Researcher: What surface of the target does the binder cover?

Modeller: Mostly one face of a long helix, where leucines form a greasy stripe edged by glutamines and charged residues. The loop leading into that helix, a proline-containing loop and a little of a second helix complete the site. The target is a Peptidase S74 domain-containing protein from Bacillales. The binder is a bundle of three helices. All structures here are modelled, and effects on binding are predictions from scoring those modelled interfaces, not measurements.

Researcher: These are the sequences we begin with.
Target: MKKVGRKIYYDRVTGNVLVDTGERSGEVIETTQEGDFASYGALAERIPETVGVLHLEFGQYAADFTACNGYRVDIKGEEPILVFSYPNPSHTAEPVYQKPLTLQVAEQQRLIDELKLSLSDLQNKMKE
Starting binder: DEQNENFKLVKINMKYVQSVLEVLENGDKEKFKKMIEIGAEMLELSEKYNELIKKAVEEGDVEKAKKYMDEEYKEHKKLREKVEKILSQ

The predicted pose of the binder on its target:
Amino acid sequence: MKKVGRKIYYDRVTGNVLVDTGERSGEVIETTQEGDFASYGALAERIPETVGVLHLEFGQYAADFTACNGYRVDIKGEEPILVFSYPNPSHTAEPVYQKPLTLQVAEQQRLIDELKLSLSDLQNKMKE
Amino acid sequence: DEQNENFKLVKINMKYVQSVLEVLENGDKEKFKKMIEIGAEMLELSEKYNELIKKAVEEGDVEKAKKYMDEEYKEHKKLREKVEKILSQ
Repeated sequence: MKKVGRKIYYDRVTGNVLVDTGERSGEVIETTQEGDFASYGALAERIPETVGVLHLEFGQYAADFTACNGYRVDIKGEEPILVFSYPNPSHTAEPVYQKPLTLQVAEQQRLIDELKLSLSDLQNKMKE
Repeated sequence: DEQNENFKLVKINMKYVQSVLEVLENGDKEKFKKMIEIGAEMLELSEKYNELIKKAVEEGDVEKAKKYMDEEYKEHKKLREKVEKILSQ
């Protein structure tokens, strides 16, 4: 059983998603980028240098994809990252994009782990 | 914008660690014990809310996740107030 994650092809100038290849499993093979440019109409008319790609692992951001009402690529930083808009009860006309909530949870766990180490070190210093 | 919650908690953690270092430099063992107790409360608070937020996200309940994030920040601010009182004594 093979599991293939998403490829997110996006416009390198705008960050808009052009193609999301989706997740696949079973008797599947990973497609090549060259093959995708030949197969997807949204890519076939593009100059490859104008299109970026994000490779996701199978299951990566699954909860975010389920919960979101939109996603795009944030191209303003050093590395392009996938960002999501989620339903907003305040009925704003424009979507607000943010880091995946699942990623935010993982980053919080890292902060917890760092604080644990800092406290352990500080407790040892007092005993000296 | 997209780093608001993590940024707020990072700042609180950094200020807390710096405050404990200050207490250590003064050699105040009684304040140090109180600070470590607050640190344990901060960790317990963070672990509780991170799990609640994780579950809310997995359920697709973004509104609940954001509510927990707001609650967590407010609780951390209360613990920071306790730190400030200790430092002022």
The first mutant carries N6S, L43Y and E58L. In the binder, N6 opens helix 1 and hydrogen-bonds target E107 and Q108. L43, in helix 2, packs against target L115, K116 and L119. E58, near the end of helix 2, only grazes target A63. What happens?

Modeller: The mutant is predicted to impair binding strongly, so the starting design remains the incumbent. The model settles on no reliable pose, so the new contacts can't be read. Y43 is bulkier than leucine and S6 shorter than asparagine; either could hurt, but the mutations aren't separated.

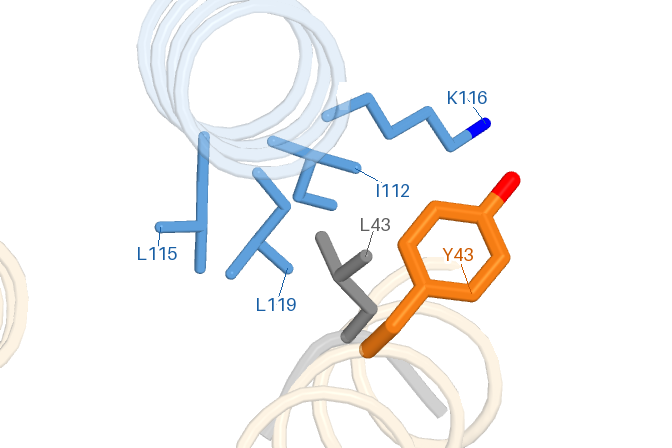
L43Y laid onto the earlier design's pose, near target I112, L115, K116 and L119. In every panel, a dashed line is a polar contact in that particular model; the text goes by what most predictions agree on, which may be fewer bonds.

Researcher: Next come E2R, S46D and V57I. E2, in the leading loop, rests on target Q98; S46 and V57, both in helix 2, sit against target I112 and L101.

Modeller: Predicted affinity decreases sharply, and the incumbent stays. R2 finds no lasting partner, while D46 and I57 keep their predecessors' contacts. D46 does put a charge against greasy I112, a plausible cost, though the contacts don't account for so large a drop.

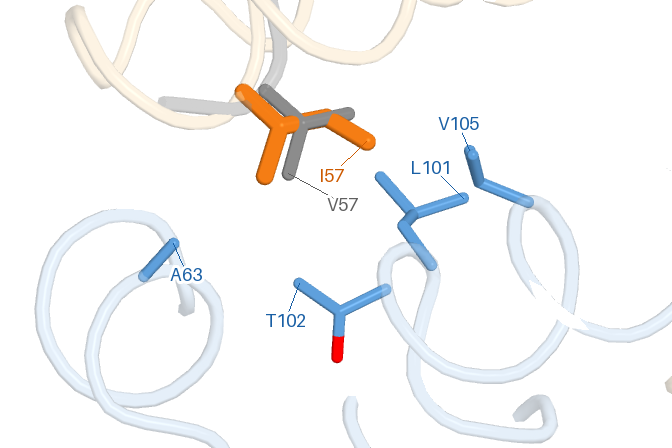
V57I beside target A63, L101, T102 and V105.

Researcher: Now N50H with K66Q. N50, in helix 2, hydrogen-bonds target Q109 and the backbone of V105, and packs on I112. K66, in helix 3, makes only light contact with target Q98.

Modeller: This one is predicted to improve binding and becomes the incumbent. H50 lies against target V105, Q108, Q109 and I112 and hydrogen-bonds both glutamines; Q66 still just brushes Q98. Histidine's ring probably suits this mixed spot because it is both flat and polar, though K66Q came along too.

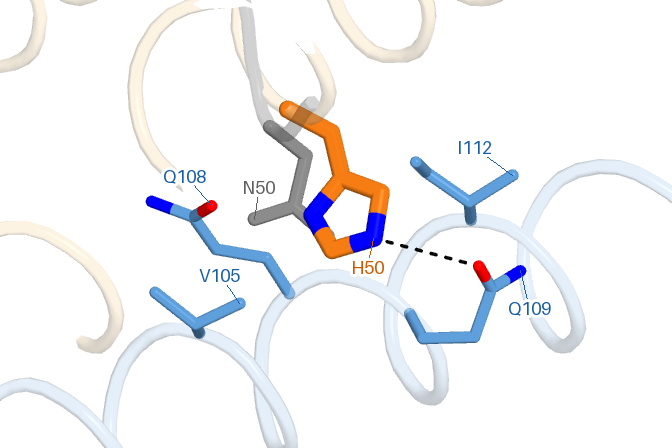
N50H beside target V105, Q108, Q109 and I112.

Researcher: On that background, consider N4M, Y16R and E47D. N4, in the loop, skims target K99 and Q104. Y16, in helix 1, rests on target L119. E47, in helix 2, packs on target I112 and forms a salt bridge with K116.

Modeller: Predicted affinity is essentially unchanged, so the incumbent is kept. The pose shifts: M4 skims Y97 and Q98 instead, R16 holds nothing steadily, and D47 keeps the salt bridge but leaves I112. The shorter acid still carries the charge K116 can pair with, which may limit the harm.

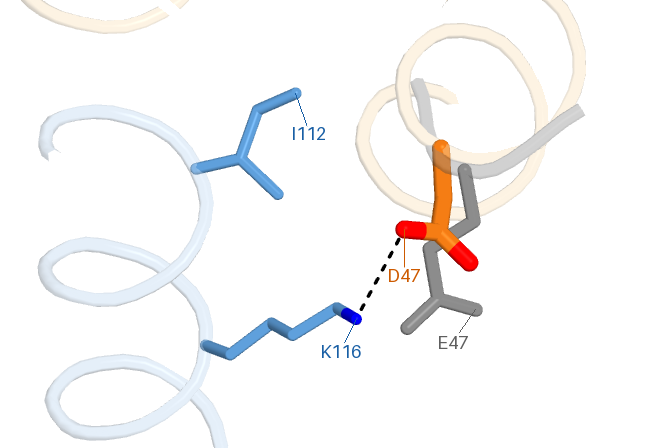
E47D beside target I112 and K116.

Researcher: What about I36T, E47M and I53Q, all in helix 2? I36 packs on target Q123, E47 has its I112 contact and K116 salt bridge, and I53 lightly touches V105 and Q108.

Modeller: The mutant is predicted to impair binding, and the incumbent holds. T36 hydrogen-bonds Q123, and Q53 packs on V105 and hydrogen-bonds Q108. M47 keeps I112 but, being uncharged, loses the salt bridge, a likely part of the cost. H50 also loses its bond to Q109.

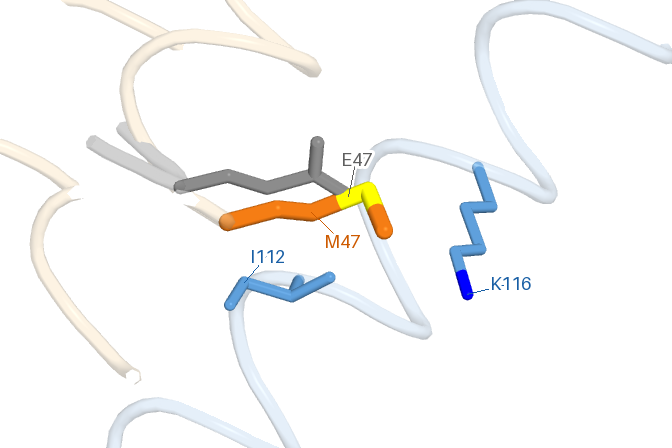
E47M beside target I112 and K116.

Researcher: Then L24Y and M42F. L24, late in helix 1, packs on target K125 and M126; M42, in helix 2, barely reaches L115.

Modeller: No real change in predicted affinity, so neither mutation is carried forward. Y24 stays on K125, gives up M126 and hydrogen-bonds target E128, while F42 touches L115 as lightly as before. Tyrosine's polar hydroxyl may compensate for the lost greasy contact.

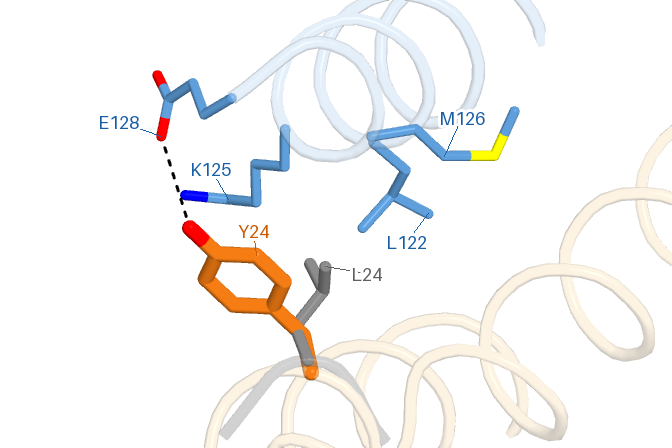
L24Y beside target L122, K125, M126 and E128.

Researcher: A four-part mutant: N6D, L24F, K29V and L43F. In the incumbent, N6 hydrogen-bonds the backbone of target Q104 and packs on L111. L24 sits on K125 and M126, K29 in helix 2 has no stable contact, and L43 covers L115, K116 and L119.

Modeller: Binding is predicted to be strongly impaired; the incumbent stands. Again the model offers no trustworthy pose, so there are no new contacts to describe. D6 may bring negative charge too near target E107, but four mutations together leave the cause open.

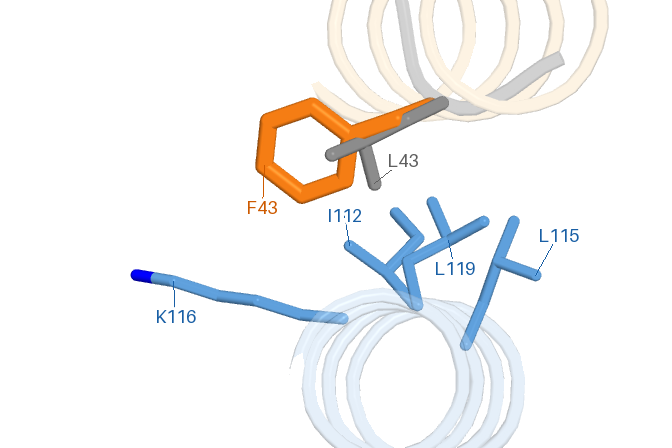
L43F beside target I112, L115, K116 and L119.

Researcher: Another four: N4D, Y16W, E63I and M69L. N4 skims K99 and Q104, and Y16 rests on L119. E63, early in helix 3, has no steady partner, and M69, further along it, lightly touches L101, Q104 and Q108.

Modeller: Predicted affinity increases, and all four enter the incumbent. W16 now spans target L115, L119 and L122, and I63 packs on P89. D4 forms a salt bridge with K99 despite lying near like-charged E107; L69 touches what M69 did. The broader nonpolar surface of tryptophan likely suits the leucines, but credit is shared.

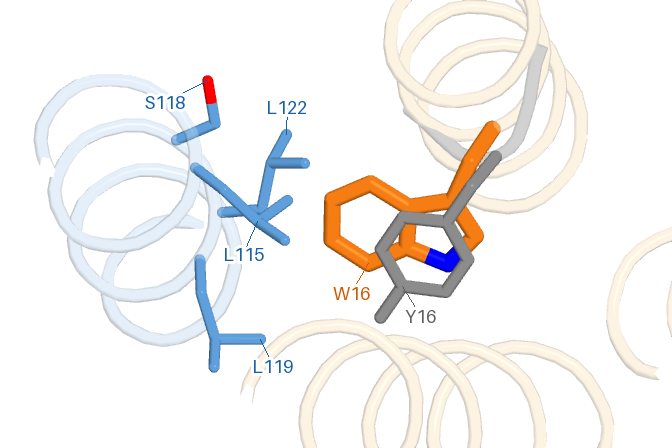
Y16W beside target L115, S118, L119 and L122.

Researcher: W16T, V62S and L69I follow. W16 covers those three leucines, V62 in helix 3 packs on target Y86, P87 and L101, and L69 has its light contacts.

Modeller: The prediction is a large loss of affinity, so the incumbent is unchanged. T16 and I69 hold nothing steadily, S62 keeps only Y86, and in the shifted pose D4 loses K99. Threonine is probably too small to cover the leucines.

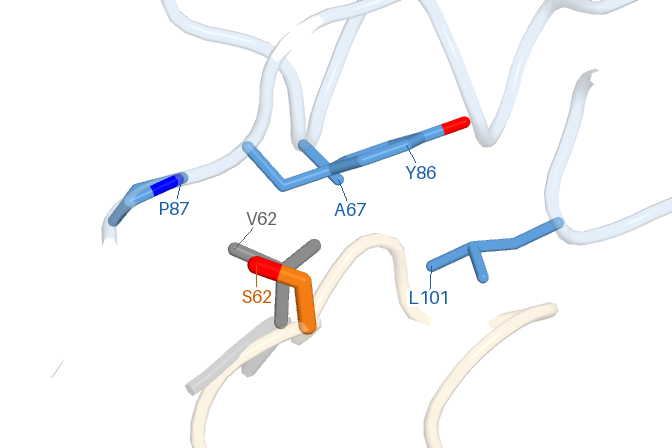
V62S beside target A67, Y86, P87 and L101.

Researcher: And N6H, K29G, F32A and S46H? N6 bonds the Q104 backbone and packs on L111. In helix 2, K29 packs on M126, F32 on L122 and M126, and S46 on I112.

Modeller: Predicted affinity stays about level, and the incumbent is retained. H6 has no stable contact, G29 just brushes M126, and A32 keeps M126 but not L122. H46 reaches both L111 and I112; its larger ring may offset some losses. D4's salt bridge disappears here too.

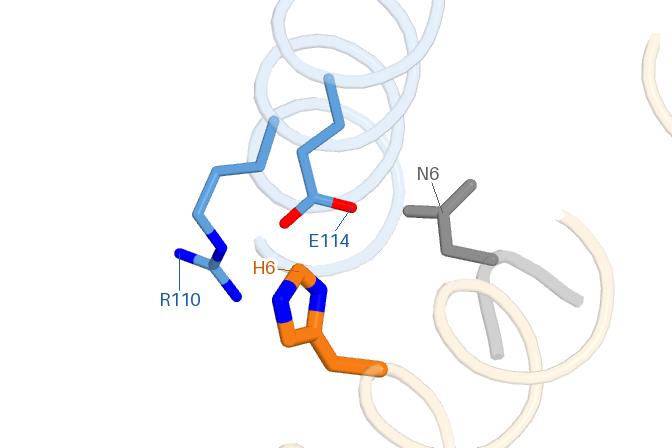
N6H near target R110 and E114, with the old binder laid onto the new pose.

Researcher: Next, L9N, V10I, E47K and Q66G. In helix 1, L9 grazes target L111 and V10 packs on it. E47 has I112 and the K116 salt bridge, and Q66 hydrogen-bonds Q98.

Modeller: It is predicted to impair binding severely, leaving the incumbent in place. I10 keeps L111, but N9 and G66 contact nothing reliably. K47 still packs on I112, yet now sets a positive charge near positive K116, a probable contributor.

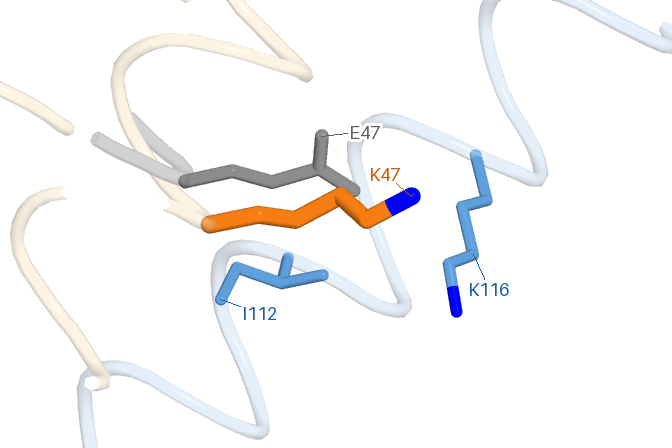
E47K beside target I112 and K116.

Researcher: V20A, A40I and E72N: V20, in helix 1, packs on target L122; A40, in helix 2, barely meets L119; E72, in helix 3, hydrogen-bonds Q108.

Modeller: The mutant is predicted to improve binding and takes over as the incumbent. A20 still packs on L122, I40 now packs firmly on L119, and N72 only skims Q108. N6 adds a hydrogen bond to E107. Isoleucine's larger nonpolar side chain plausibly helps, though the three aren't tested apart.

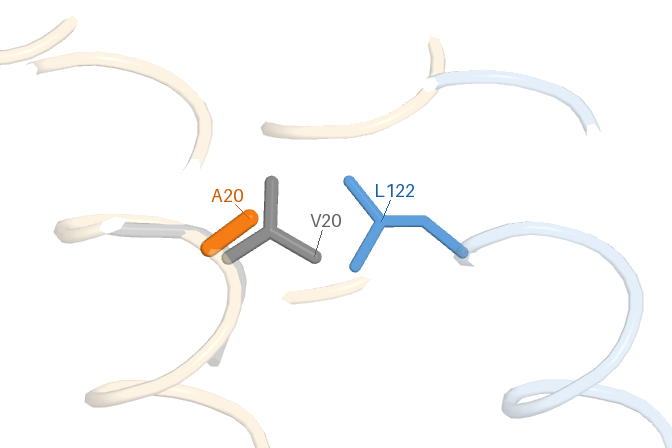
V20A beside target L122.

Researcher: From there, G39I, E47D and Q66R. G39, in helix 2, grazes L119. E47 has its usual pair of contacts. Q66 now hydrogen-bonds N88, Q98 and the backbone of P87, and packs on N88.

Modeller: Predicted affinity decreases, so the incumbent stays. I39 packs on L119, and D47 keeps K116 but drops I112. R66 retains the P87 backbone bond and N88 packing but loses the bonds to N88 and Q98. Aspartate's shorter reach may matter, as may D4's lost salt bridge.

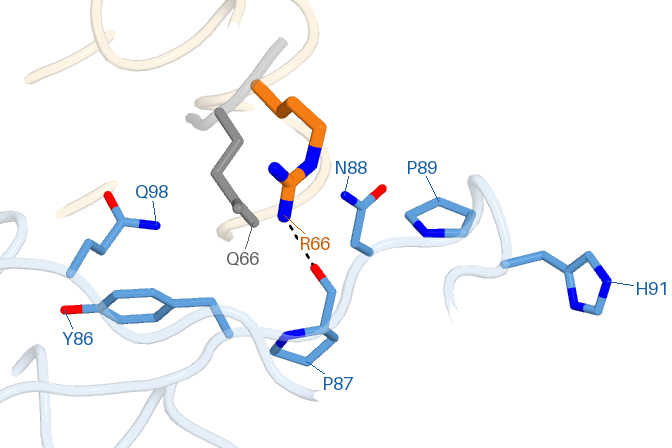
Q66R beside target Y86, P87, N88, P89, H91 and Q98.

Researcher: How about just V62S and Q66N? V62 packs on target A67, Y86, P87 and L101, and Q66 has the bonds just described.

Modeller: Predicted affinity barely moves; the incumbent remains. S62 keeps only Y86, and N66 only the bond to Q98. The contacts lost would suggest harm, so they don't explain this result. It does make V62S an unlikely sole cause of the earlier large loss with W16T.

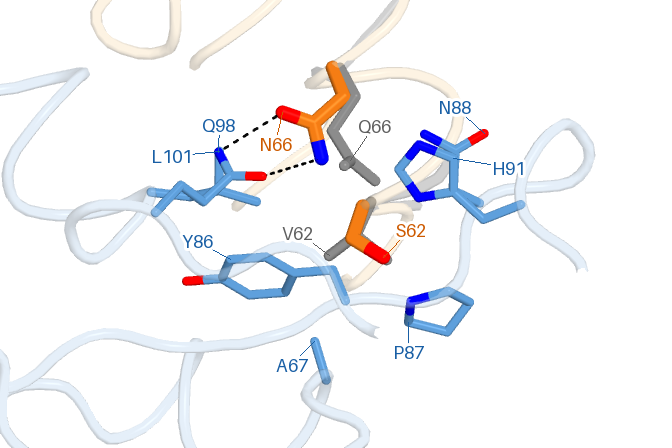
V62S and Q66N beside target A67, Y86, P87, N88, H91, Q98 and L101.

Researcher: H50Y, I63L and Q66K, then. H50 packs on V105, Q108, Q109 and I112 and bonds both glutamines, I63 packs on P87 and P89, and Q66 is as before.

Modeller: Binding is predicted to be much weaker, and the incumbent survives. Y50 packs in the same place but hydrogen-bonds only Q109. L63 leaves P87, and K66 keeps only Q98. The missing glutamine bond may contribute, but hardly explains the whole drop.

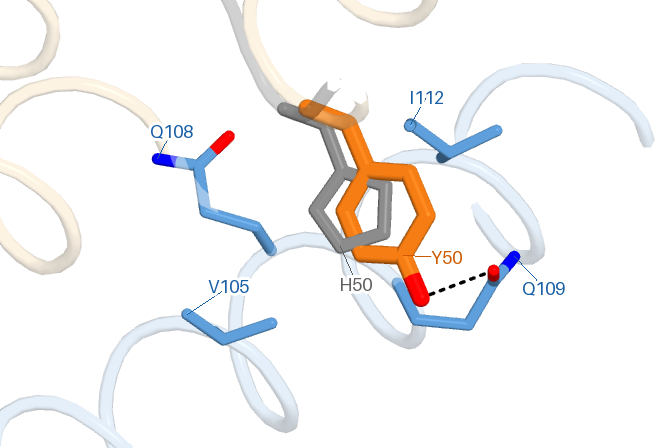
H50Y beside target V105, Q108, Q109 and I112.

Researcher: D4Q, W16N, A65W and L69T? D4 has its K99 salt bridge near E107, W16 covers L115, L119 and L122, A65 in helix 3 touches L101 lightly, and L69 grazes Q98, L101, Q104 and Q108.

Modeller: A large predicted loss; the incumbent is kept. W65 packs on L101, but Q4 merely skims Q104, and N16 and T69 have no steady contact. The pose shifts, and N6 loses its bonds to E107 and the Q104 backbone. Small, polar N16 likely leaves the leucines poorly covered.

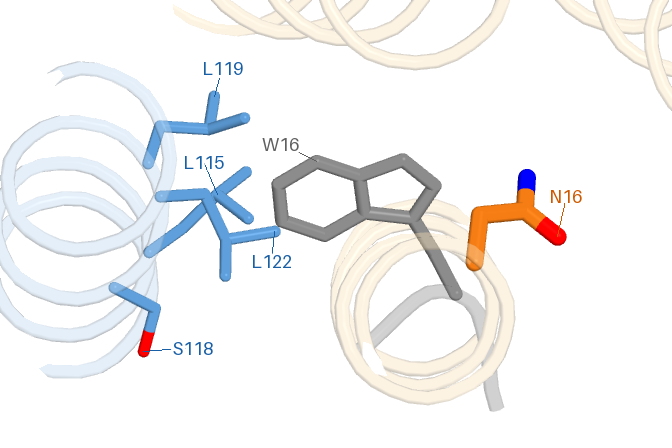
W16N beside target L115, S118, L119 and L122.

Researcher: N13P, H50F and V62A: N13, in helix 1, grazes L111 and L115, while H50 and V62 have their full sets of contacts.

Modeller: The mutant is predicted to impair binding, so the incumbent continues. P13 packs on L115 and A62 keeps only Y86. F50 packs just where H50 did but has no polar group to bond the glutamines, a reasonable partial cause.

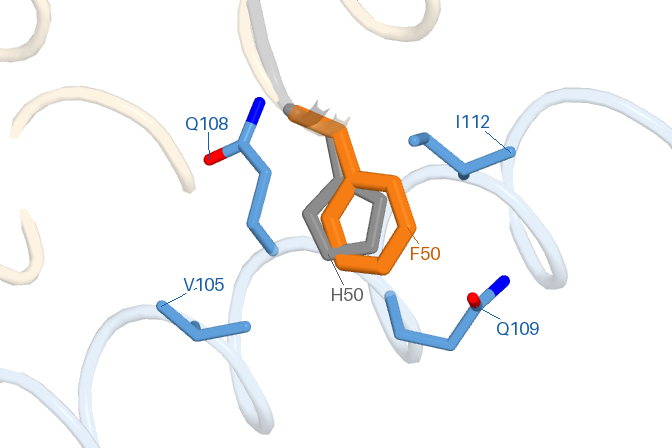
H50F beside target V105, Q108, Q109 and I112.

Researcher: Q3N, M35L and Q66N? Q3, in the loop, skims target V96 and Y97; M35, in helix 2, touches nothing steadily; Q66 has its full set.

Modeller: Predicted affinity is practically the same, and the incumbent stays. N3 and L35 have no steady contacts, and N66 again keeps only the Q98 bond. Asparagine retains the amide, which may be why it is tolerated.

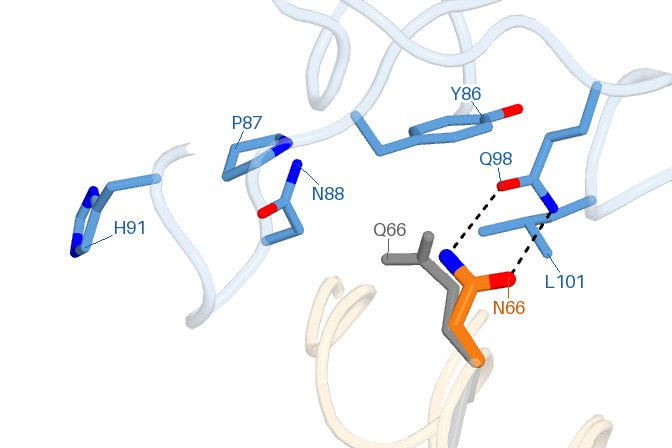
Q66N beside target Y86, P87, N88, H91, Q98 and L101.

Researcher: E47P, V62I, A65I and L69N: E47 has I112 and K116, V62 its four partners, and A65 and L69 only light contacts.

Modeller: This is predicted to impair binding, and the incumbent is not replaced. P47 keeps I112 but cannot pair with K116, a likely cost. I62 holds Y86 and P87 only, I65 still grazes L101, and N69 has no steady contact. The pose shifts, and D4 loses K99.

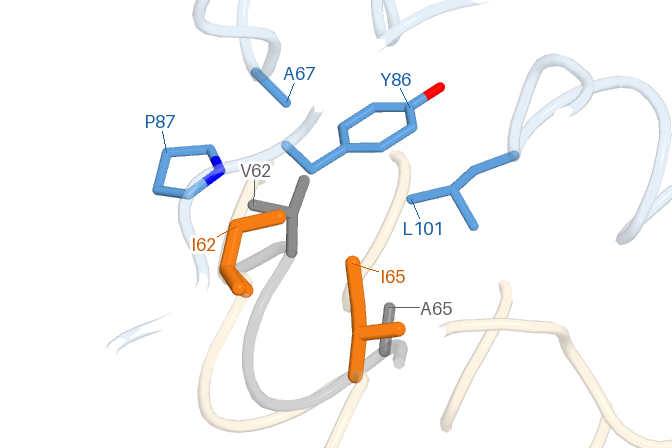
V62I and A65I beside target A67, Y86, P87 and L101.

Researcher: Which design is best overall?

Modeller: The mutant that added V20A, A40I and E72N, on top of N50H, K66Q, N4D, Y16W, E63I and M69L. Its predicted affinity is far above the starting design's.
Final binder: DEQDENFKLVKINMKWVQSALEVLENGDKEKFKKMIEIGIEMLELSEKYHELIKKAVEEGDVIKAQKYLDENYKEHKKLREKVEKILSQ

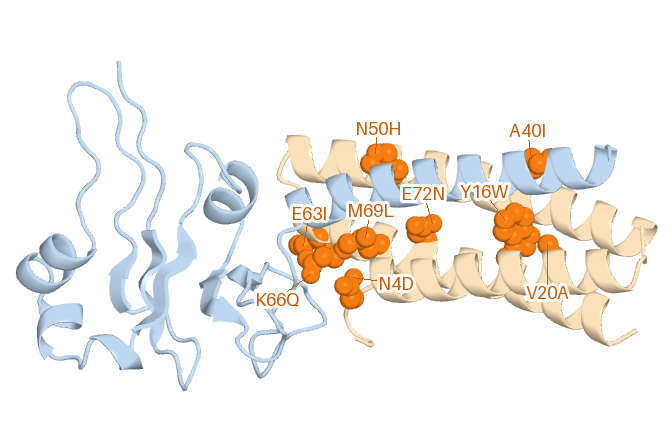
The whole final complex, with the target pale blue, the binder pale orange and the side chains that differ from the start as orange spheres.

Researcher: What does this target want from a binder?

Modeller: The predictions favor broad nonpolar cover on the leucine stripe. At position 16 that means tryptophan over L115, L119 and L122: threonine and asparagine there both came with large losses, although arginine was neutral in place of the earlier tyrosine. Isoleucine at 40 adds cover on L119. Leucine at 43 looks worth keeping, since both aromatic replacements sat in failing mutants, but N6 changed in those too.

Position 50 wants a ring that is also polar. Histidine meets both Q108 and Q109, while tyrosine and phenylalanine keep the packing, lose hydrogen bonds and appear only in weaker mutants. Position 47 wants an acid for K116, preferably glutamate, which also reaches I112; avoid lysine there.

Near the proline-containing loop, isoleucine at 63 and an amide at 66 are favored. Asparagine at 66 is tolerated, whereas glycine, lysine and arginine came only in losing mutants. Valine at 62 makes many contacts, yet serine was tolerated, so its importance is uncertain. So is that of D4's salt bridge, which one neutral mutant lost. Most mutations arrived together, so these are leanings to test one at a time.